# A nanobody against a Chloroflexota LuxR-type helix-turn-helix protein

Target, an HTH luxR-type domain-containing protein from unclassified Chloroflexota (possibly one domain of it): MGGVRGGATANGLFSAREAEIVELIALGFEDKQIAVHLGISRRTVRTHLERLFSDLEVHSRAAAVALWMTAGRP

Starting nanobody (VHH): QVQLVESGGGLVQAGGSLKVSCAASGRTSDFYLFAWFRQAPGKEREFVSGITRSGNKFYADSVKGRFTISRDNTKNTVSLQMDSLKPEDTAVYYCAAYQIYPDSNDPGYLSYYWGQGTQVTVSS

The two are predicted to dock like this:
Amino acid sequence: MGGVRGGATANGLFSAREAEIVELIALGFEDKQIAVHLGISRRTVRTHLERLFSDLEVHSRAAAVALWMTAGRP
Amino acid sequence: QVQLVESGGGLVQAGGSLKVSCAASGRTSDFYLFAWFRQAPGKEREFVSGITRSGNKFYADSVKGRFTISRDNTKNTVSLQMDSLKPEDTAVYYCAAYQIYPDSNDPGYLSYYWGQGTQVTVSS
Repeated sequence: MGGVRGGATANGLFSAREAEIVELIALGFEDKQIAVHLGISRRTVRTHLERLFSDLEVHSRAAAVALWMTAGRP
Repeated sequence: QVQLVESGGGLVQAGGSLKVSCAASGRTSDFYLFAWFRQAPGKEREFVSGITRSGNKFYADSVKGRFTISRDNTKNTVSLQMDSLKPEDTAVYYCAAYQIYPDSNDPGYLSYYWGQGTQVTVSS
């Protein structure tokens, strides 16, 4: 099913990894929990978020989640 | 109240070009992001392209290199130039516009608007 998995939902607005991170933020995960879940460091999570914020010109985690929910997910 | 009106859809042969446009009307002049989505019969709506207020552009992989998004902030319009069209590009194309405005307790609050869509049909 095309709409079922997180990483495969990269759509050009969000990269696959950005989508995974933002989904976890939407579920209430903190950076440490996101890092553990994805098998990467907290620094790497933060780097992805900083790039996302810069590229999409959003200024908060809440804004990134809102954009993902309205434009990133089908 | 904000309204979005798409235009420029139509029938075109594969390999051809078409330009769709979206005009925003109402009392807002500063949209954070304009985006195009499309939906083919029996399929889920999918992101096609987006452009931020400062001009950062985004494209779905399936259209990258063939489609070009642009915006005119003085007219609150966004356009999508579609070249090298394929039958799989056939869909209703929807314009979306996004605003971020502060709430007293939620500075990332986002409001969005959709157009009614314009049909693009690419014949083989």

The site centred on a target helix presenting Ala62, Ala63, Ala66, Leu67 and Thr70. On one side lay acidic Asp55 and Glu57, along with Leu56 and a loop carrying Leu13. On the other, the helix ran into a tail ending at Pro74. In the starting complex, the binder's CDR2 met the acidic edge, CDR3 lay along the helix, and CDR1 and the framework filled in around them.

All structures and binding outcomes here were computed, and none was measured in an experiment. Residues are numbered sequentially along each chain, without an antibody numbering scheme. Each variant was built on and compared with the template, meaning the best design up to that point.

## CDR2 and the acidic edge

Asn56Arg/Phe58Asn was far less likely to bind than the starting design, by the model. The binder's Asn56 had hydrogen-bonded to the target's Glu57 side chain and Asp55 backbone, while Phe58 rested against target Leu13, Asp55 and Leu56. The variant could not be placed reliably on the target. Arginine might seem suited to an acidic edge, but it cannot easily copy the short reach of an amide, and asparagine offers little to a pair of leucines. Either mutation, or both, could have been responsible.

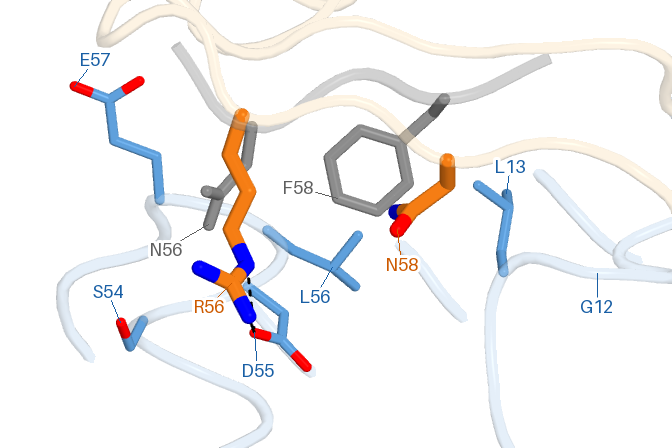
Asn56Arg/Phe58Asn near target Leu13, Asp55, Leu56 and Glu57, with old side chains in gray, new ones in orange and target residues in blue. Each close-up shows one of several predicted models, with close polar atoms joined by dashes; only those that persist from model to model count as bonds in the text.

Ser54Arg/Gly108Ala improved predicted binding and became the template. In CDR2, the binder's Ser54 had hydrogen-bonded to target Glu57, and arginine lay against that residue instead, bringing a complementary charge. In CDR3, Gly108 had only grazed target Ser60, Ala62 and Ala63, and alanine made no consistent contact in this model. The framework also settled differently: Phe37 reached target Gly72, while Phe47 gave up target Asn11 for contact with Ala10 and a backbone hydrogen bond to Thr9. The gain could not be assigned to either mutation alone.

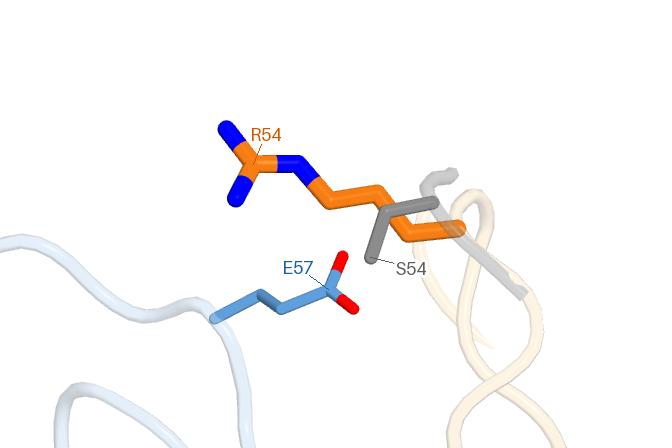
Ser54Arg beside target Glu57.

With Gly55Met, predicted binding was essentially unchanged, and the template was kept. This CDR2 glycine sat at the fringe of target Glu57, and methionine found no lasting partner. The position apparently had room for a long side chain but offered no surface on which to bury it.

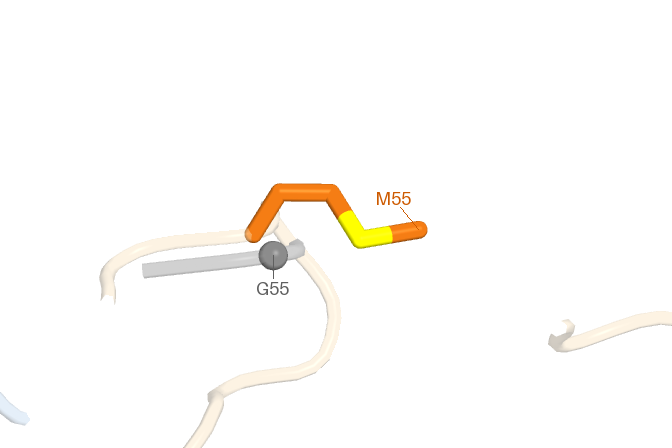
Gly55Met, with no target residue close enough to be drawn.

## The hydrophobic surfaces around target Leu67 and Leu13

Predicted affinity decreased sharply with Tyr98Lys/Leu110His. Both CDR3 residues had covered target Leu67, and Leu110 also touched Ala66 and Thr70. The variant gave no dependable complex from which to read new contacts. Putting a charged amine and a polar ring against this largely nonpolar helix face probably carried a desolvation cost, although the two effects were not separated.

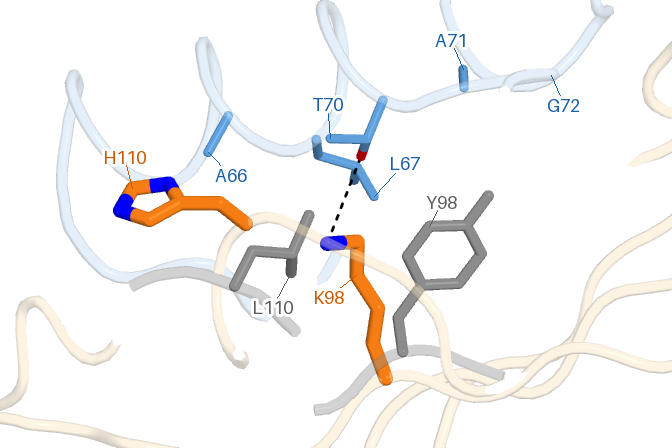
Tyr98Lys/Leu110His beside target Ala66, Leu67, Thr70, Ala71 and Gly72.

Tyr98Thr alone was expected to reduce affinity. The tyrosine had lain against target Leu67, whereas threonine no longer held any contact with the target. This suggested that position 98 needed a large side chain to span the gap to the helix. Lysine has length, but lacks the broad, uncharged surface of the ring.

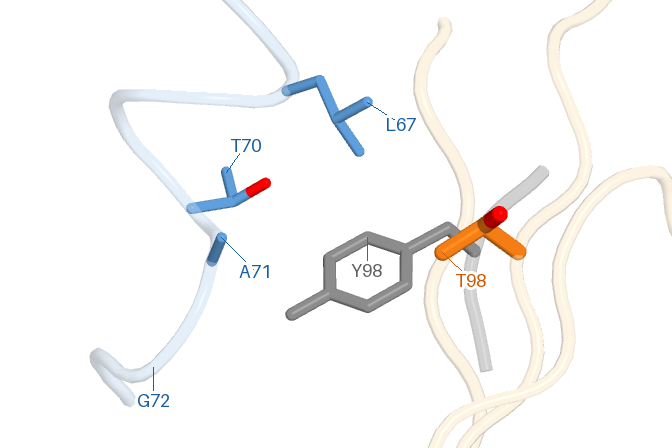
Tyr98Thr near target Leu67, Thr70, Ala71 and Gly72.

Predicted binding was much weaker for Phe58Ala. Cutting this CDR2 side chain back to a methyl group removed the ring that had covered target Leu13, Asp55 and Leu56, and the model no longer settled on a trustworthy arrangement. As a single mutation, it pointed to Phe58 as an anchor. It also made the loss of that ring a plausible explanation for Asn56Arg/Phe58Asn, without showing whether Arg56 was tolerated.

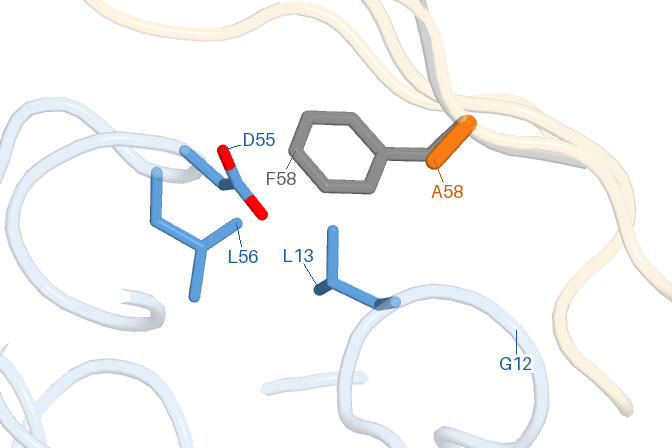
Phe58Ala, laid onto the earlier design's pose, with target Gly12, Leu13, Asp55 and Leu56.

Leu110Tyr/Tyr112His made the nanobody less likely to bind, by the model. Locally, little seemed lost. Tyr110 retained target Ala66 and Leu67 and formed a hydrogen bond to Thr70, while His112 touched target Thr70 as the tyrosine had. Across the interface, however, the binder's Asn56 lost its hydrogen bond to target Glu57. A bulkier residue on the helix may have shifted the binder enough to disturb CDR2, though the histidine could also have contributed.

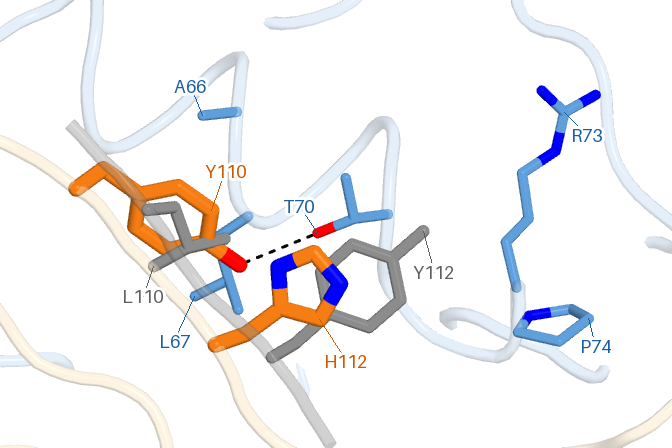
Leu110Tyr/Tyr112His beside target Ala66, Leu67, Thr70, Arg73 and Pro74.

Phe58Tyr greatly reduced predicted binding. It added only a hydroxyl to the ring that sat against target Leu13, Asp55 and Leu56, yet no credible binding geometry emerged. The likely reading was a snug, mostly nonpolar spot with either no room or no partner for that hydroxyl. Together with the alanine result, it indicated that both the size and the nonpolar edge of phenylalanine mattered.

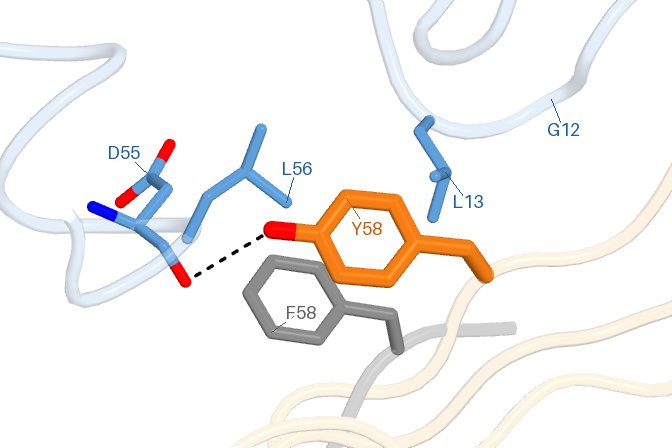
Phe58Tyr among target Gly12, Leu13, Asp55 and Leu56.

## CDR3 along the helix

Predicted affinity increased with Gly55Arg/Leu110Val, and both mutations were carried forward. Arg55 remained as marginal to target Glu57 as the glycine had been, although its charge may have helped at a distance. The shorter Val110 kept target Ala66 and Thr70 but let go of Leu67, and the binder's Tyr98 gained contact with target Ala71. A compact side chain may have let CDR3 sit more comfortably on the helix. Neither mutation was tested alone, so the credit stayed with the pair.

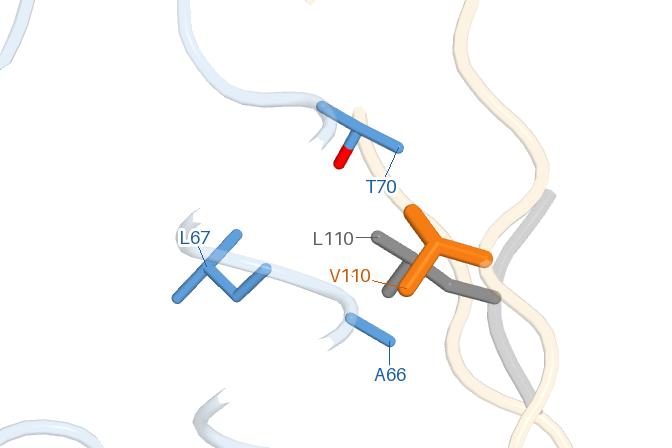
Leu110Val beside target Ala66, Leu67 and Thr70.

Tyr112Thr gave weaker predicted binding. The CDR3 tyrosine had leaned on target Thr70 near the end of the helix, while threonine only brushed Thr70 and Arg73. Losing firm contact there was the simplest explanation.

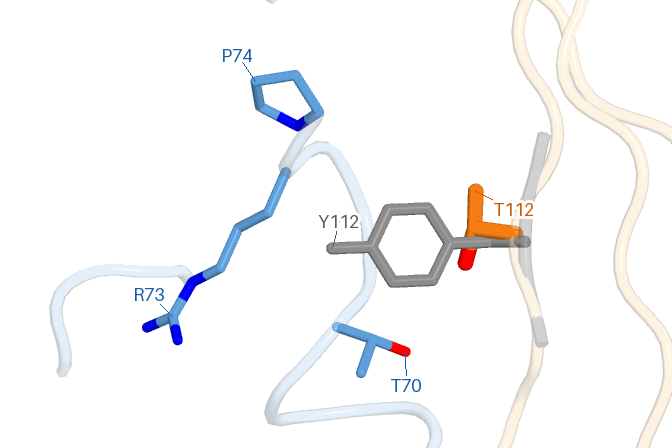
Tyr112Thr near target Thr70, Arg73 and Pro74.

Ala108Leu/Val110Phe was expected to reduce affinity. In the current template, Ala108 nestled against target Ala62 and Ala63, and leucine failed to maintain those contacts. Phe110 added target Leu67 to the Ala66 and Thr70 that valine had touched. Meanwhile, the binder's Tyr98 lost target Ala71, and Asn56 lost its hydrogen bond to target Glu57. That bond had also disappeared in the variant containing Tyr110. The repetition suggested that bulk against this helix displaced the rest of the binder, although both variants carried a second mutation.

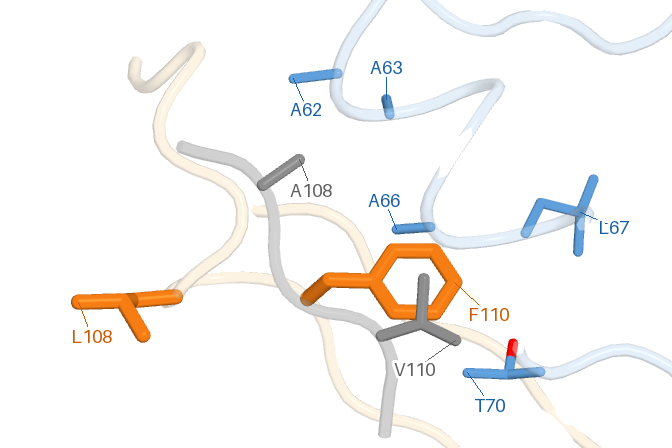
Ala108Leu/Val110Phe along target Ala62, Ala63, Ala66, Leu67 and Thr70.

Pro102Asp was more likely to bind, by the model, and became the new template. The CDR3 proline had made no regular contact with the target. Aspartate hydrogen-bonded to target Ser60 and sat against Ala63, while the backbone hydrogen bond between binder Phe47 and target Thr9 was lost. A short carboxylate suits a serine hydroxyl, and the start of a helix is often a favorable place for negative charge. The new contacts probably accounted for the gain, though removing proline may also have freed the loop.

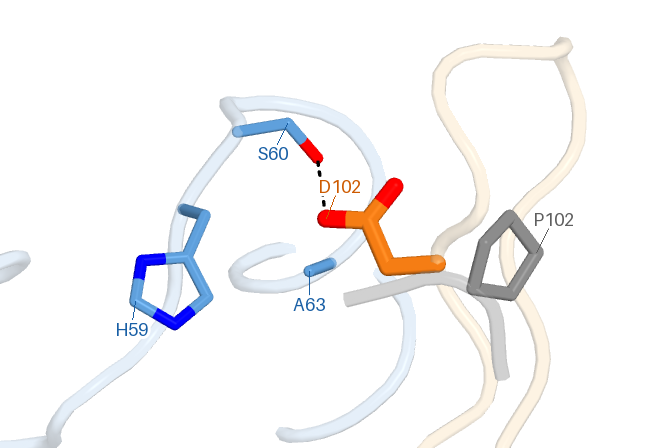
Pro102Asp near target His59, Ser60 and Ala63.

## CDR loops around the rim

Ile100Leu/Ser104Asn left predicted affinity about where it was, so neither mutation was kept. In CDR3, Leu100 retained the isoleucine's contact with target Ala63 and added Val58, while Asp102 gained a hydrogen bond to the backbone of target His59. The binder's Tyr32, however, lost target Val58, so that contact may simply have changed hands. Position 104 stayed clear of the target as either serine or asparagine.

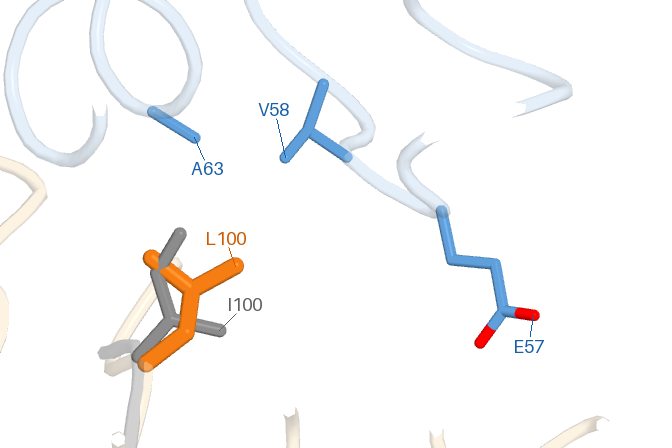
Ile100Leu near target Glu57, Val58 and Ala63.

Asn105Pro also made no appreciable difference to predicted binding and was set aside. Neither residue engaged the target consistently. This stretch of CDR3 apparently accepted the backbone restriction of proline without benefiting from it.

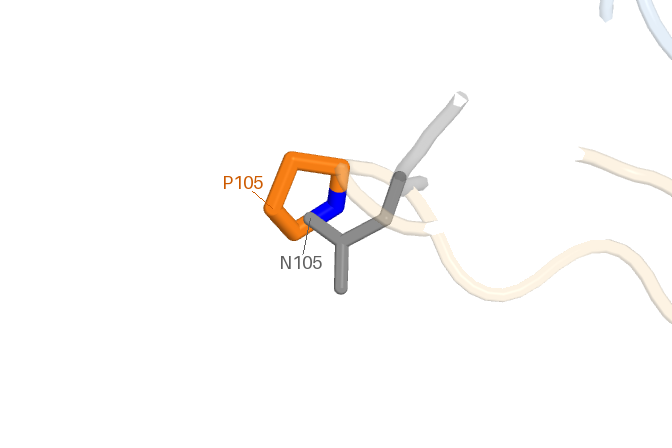
Asn105Pro, with no target residue near enough to be shown.

For Tyr59Trp/Val110Ile, predicted binding was comparable to that of the template, which stayed in place. At CDR2 position 59, either ring merely skimmed target Gly12. Ile110 kept target Ala66 and exchanged Thr70 for Leu67. Isoleucine shares valine's branching and adds just one carbon, a modest increase that the helix seemed to accommodate.

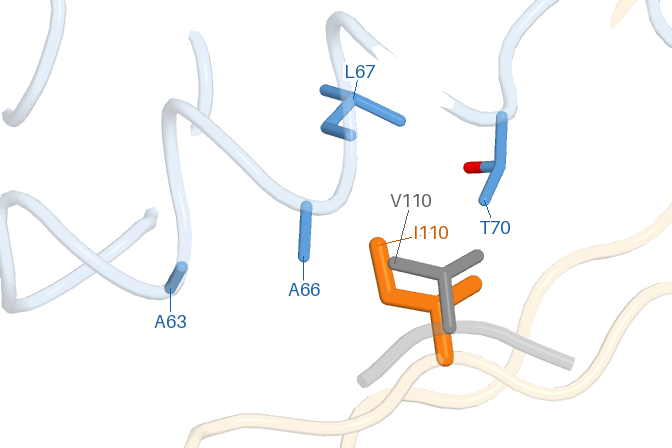
Val110Ile beside target Ala63, Ala66, Leu67 and Thr70.

Tyr112Pro was about as likely to bind as the template, by the model, and was not adopted. By this stage Tyr112 touched target Thr70 and Arg73 and hydrogen-bonded to the Pro74 backbone. Proline kept only Thr70, but the binder's Tyr98 gained target Thr70 and Val110 gained target Leu67, perhaps in compensation. An aromatic ring was therefore not essential here. Holding target Thr70, which threonine had done poorly in an earlier template, may have mattered more.

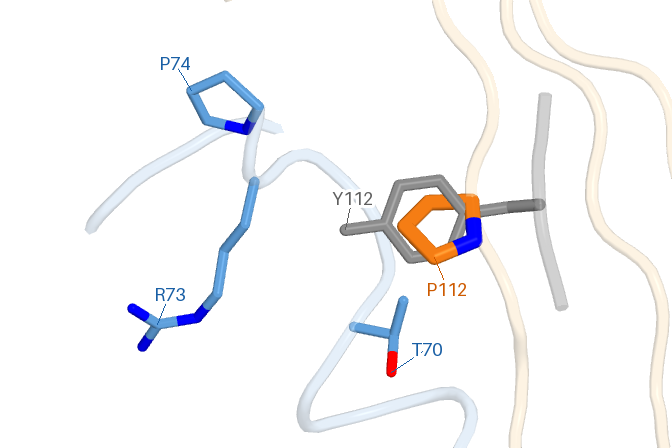
Tyr112Pro near target Thr70, Arg73 and Pro74.

Tyr32His/Ile100Leu was expected to enhance affinity and took over as the template. In CDR1, Tyr32 had hydrogen-bonded to the backbone of target Leu56 and touched Leu56, Glu57, Val58 and Leu67. The smaller histidine preserved the hydrogen bond and the Glu57 contact but gave up the rest. Leu100 met target Ala63, just as isoleucine had. These contacts did not explain the improvement. The earlier neutral result with Leu100 hinted at a role for His32, but that variant had a different second mutation, so the histidine's effect was never isolated.

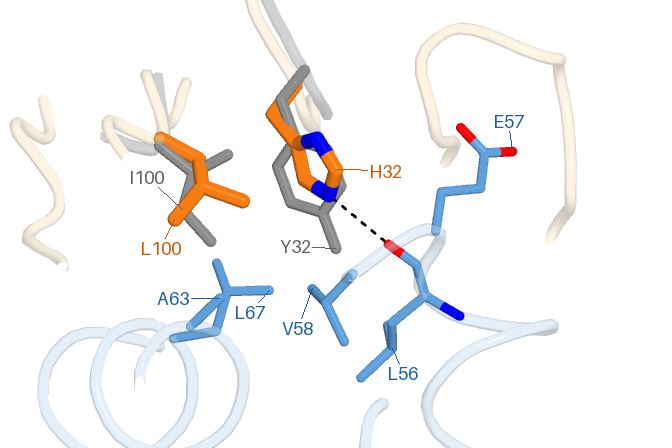
Tyr32His/Ile100Leu among target Leu56, Glu57, Val58, Ala63 and Leu67.

Predicted binding was effectively unchanged by Asp106Tyr/Tyr109Thr, and the template was retained. CDR3 position 106 stayed away from the target with either side chain, and position 109 remained only in glancing contact with target Ala66. Such different chemistry with so little effect suggested that both positions lay outside the working interface.

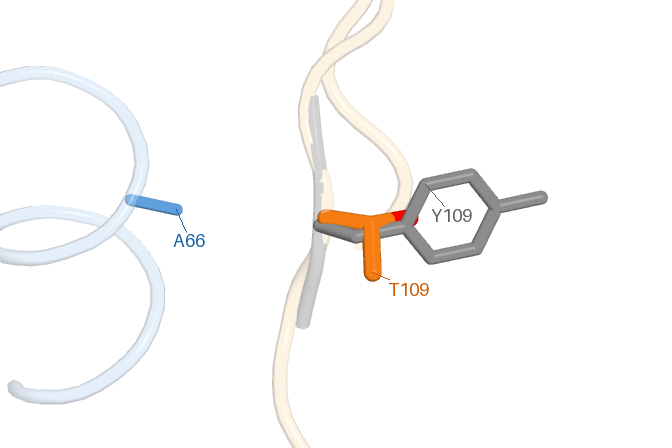
Tyr109Thr near target Ala66.

## The assembled interface

The best design overall carried Tyr32His, Ser54Arg, Gly55Arg, Ile100Leu, Pro102Asp, Gly108Ala and Leu110Val. Its predicted binding was far stronger than that of the starting nanobody, and its interface was modelled with confidence.

Final sequence: QVQLVESGGGLVQAGGSLKVSCAASGRTSDFHLFAWFRQAPGKEREFVSGITRRRNKFYADSVKGRFTISRDNTKNTVSLQMDSLKPEDTAVYYCAAYQLYDDSNDPAYVSYYWGQGTQVTVSS

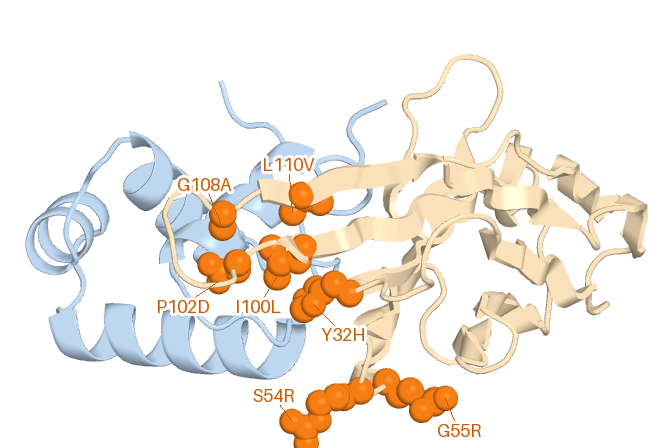
The whole final complex, with the target in pale blue, the binder in pale orange and the side chains that differ from the start as orange spheres.

## What the target wants from a binder

The predictions favored a phenylalanine at binder position 58, seated against target Leu13, Asp55 and Leu56. Both alanine and tyrosine caused large predicted losses there. Beside it, the best design met the acidic edge with hydrogen bonds from binder Thr52, Asn56 and the Arg54 backbone to target Glu57, and from His32 to the target Leu56 backbone. Arginines at binder positions 54 and 55 suited the local charge, though each arrived with another mutation.

Along the helix, the model favored the large ring of binder Tyr98 over target Leu67 and Ala71, with small or aliphatic residues elsewhere: Leu100, Ala108, and valine or isoleucine at 110. Binder Asp102 supplied a hydrogen bond to target Ser60 and was the one improvement traced to a single mutation. Position 112 did best with tyrosine or proline against target Thr70, while framework Phe37, Phe47 and Trp114 covered the flanking target loops.

The predictions argued against altering binder Phe58, putting threonine at 98 or 112, introducing charged or polar groups together over target Leu67, and crowding the helix with bulky residues at 108 and 110. The mutations tried at binder positions 59, 104, 105, 106 and 109 offered no predicted gain.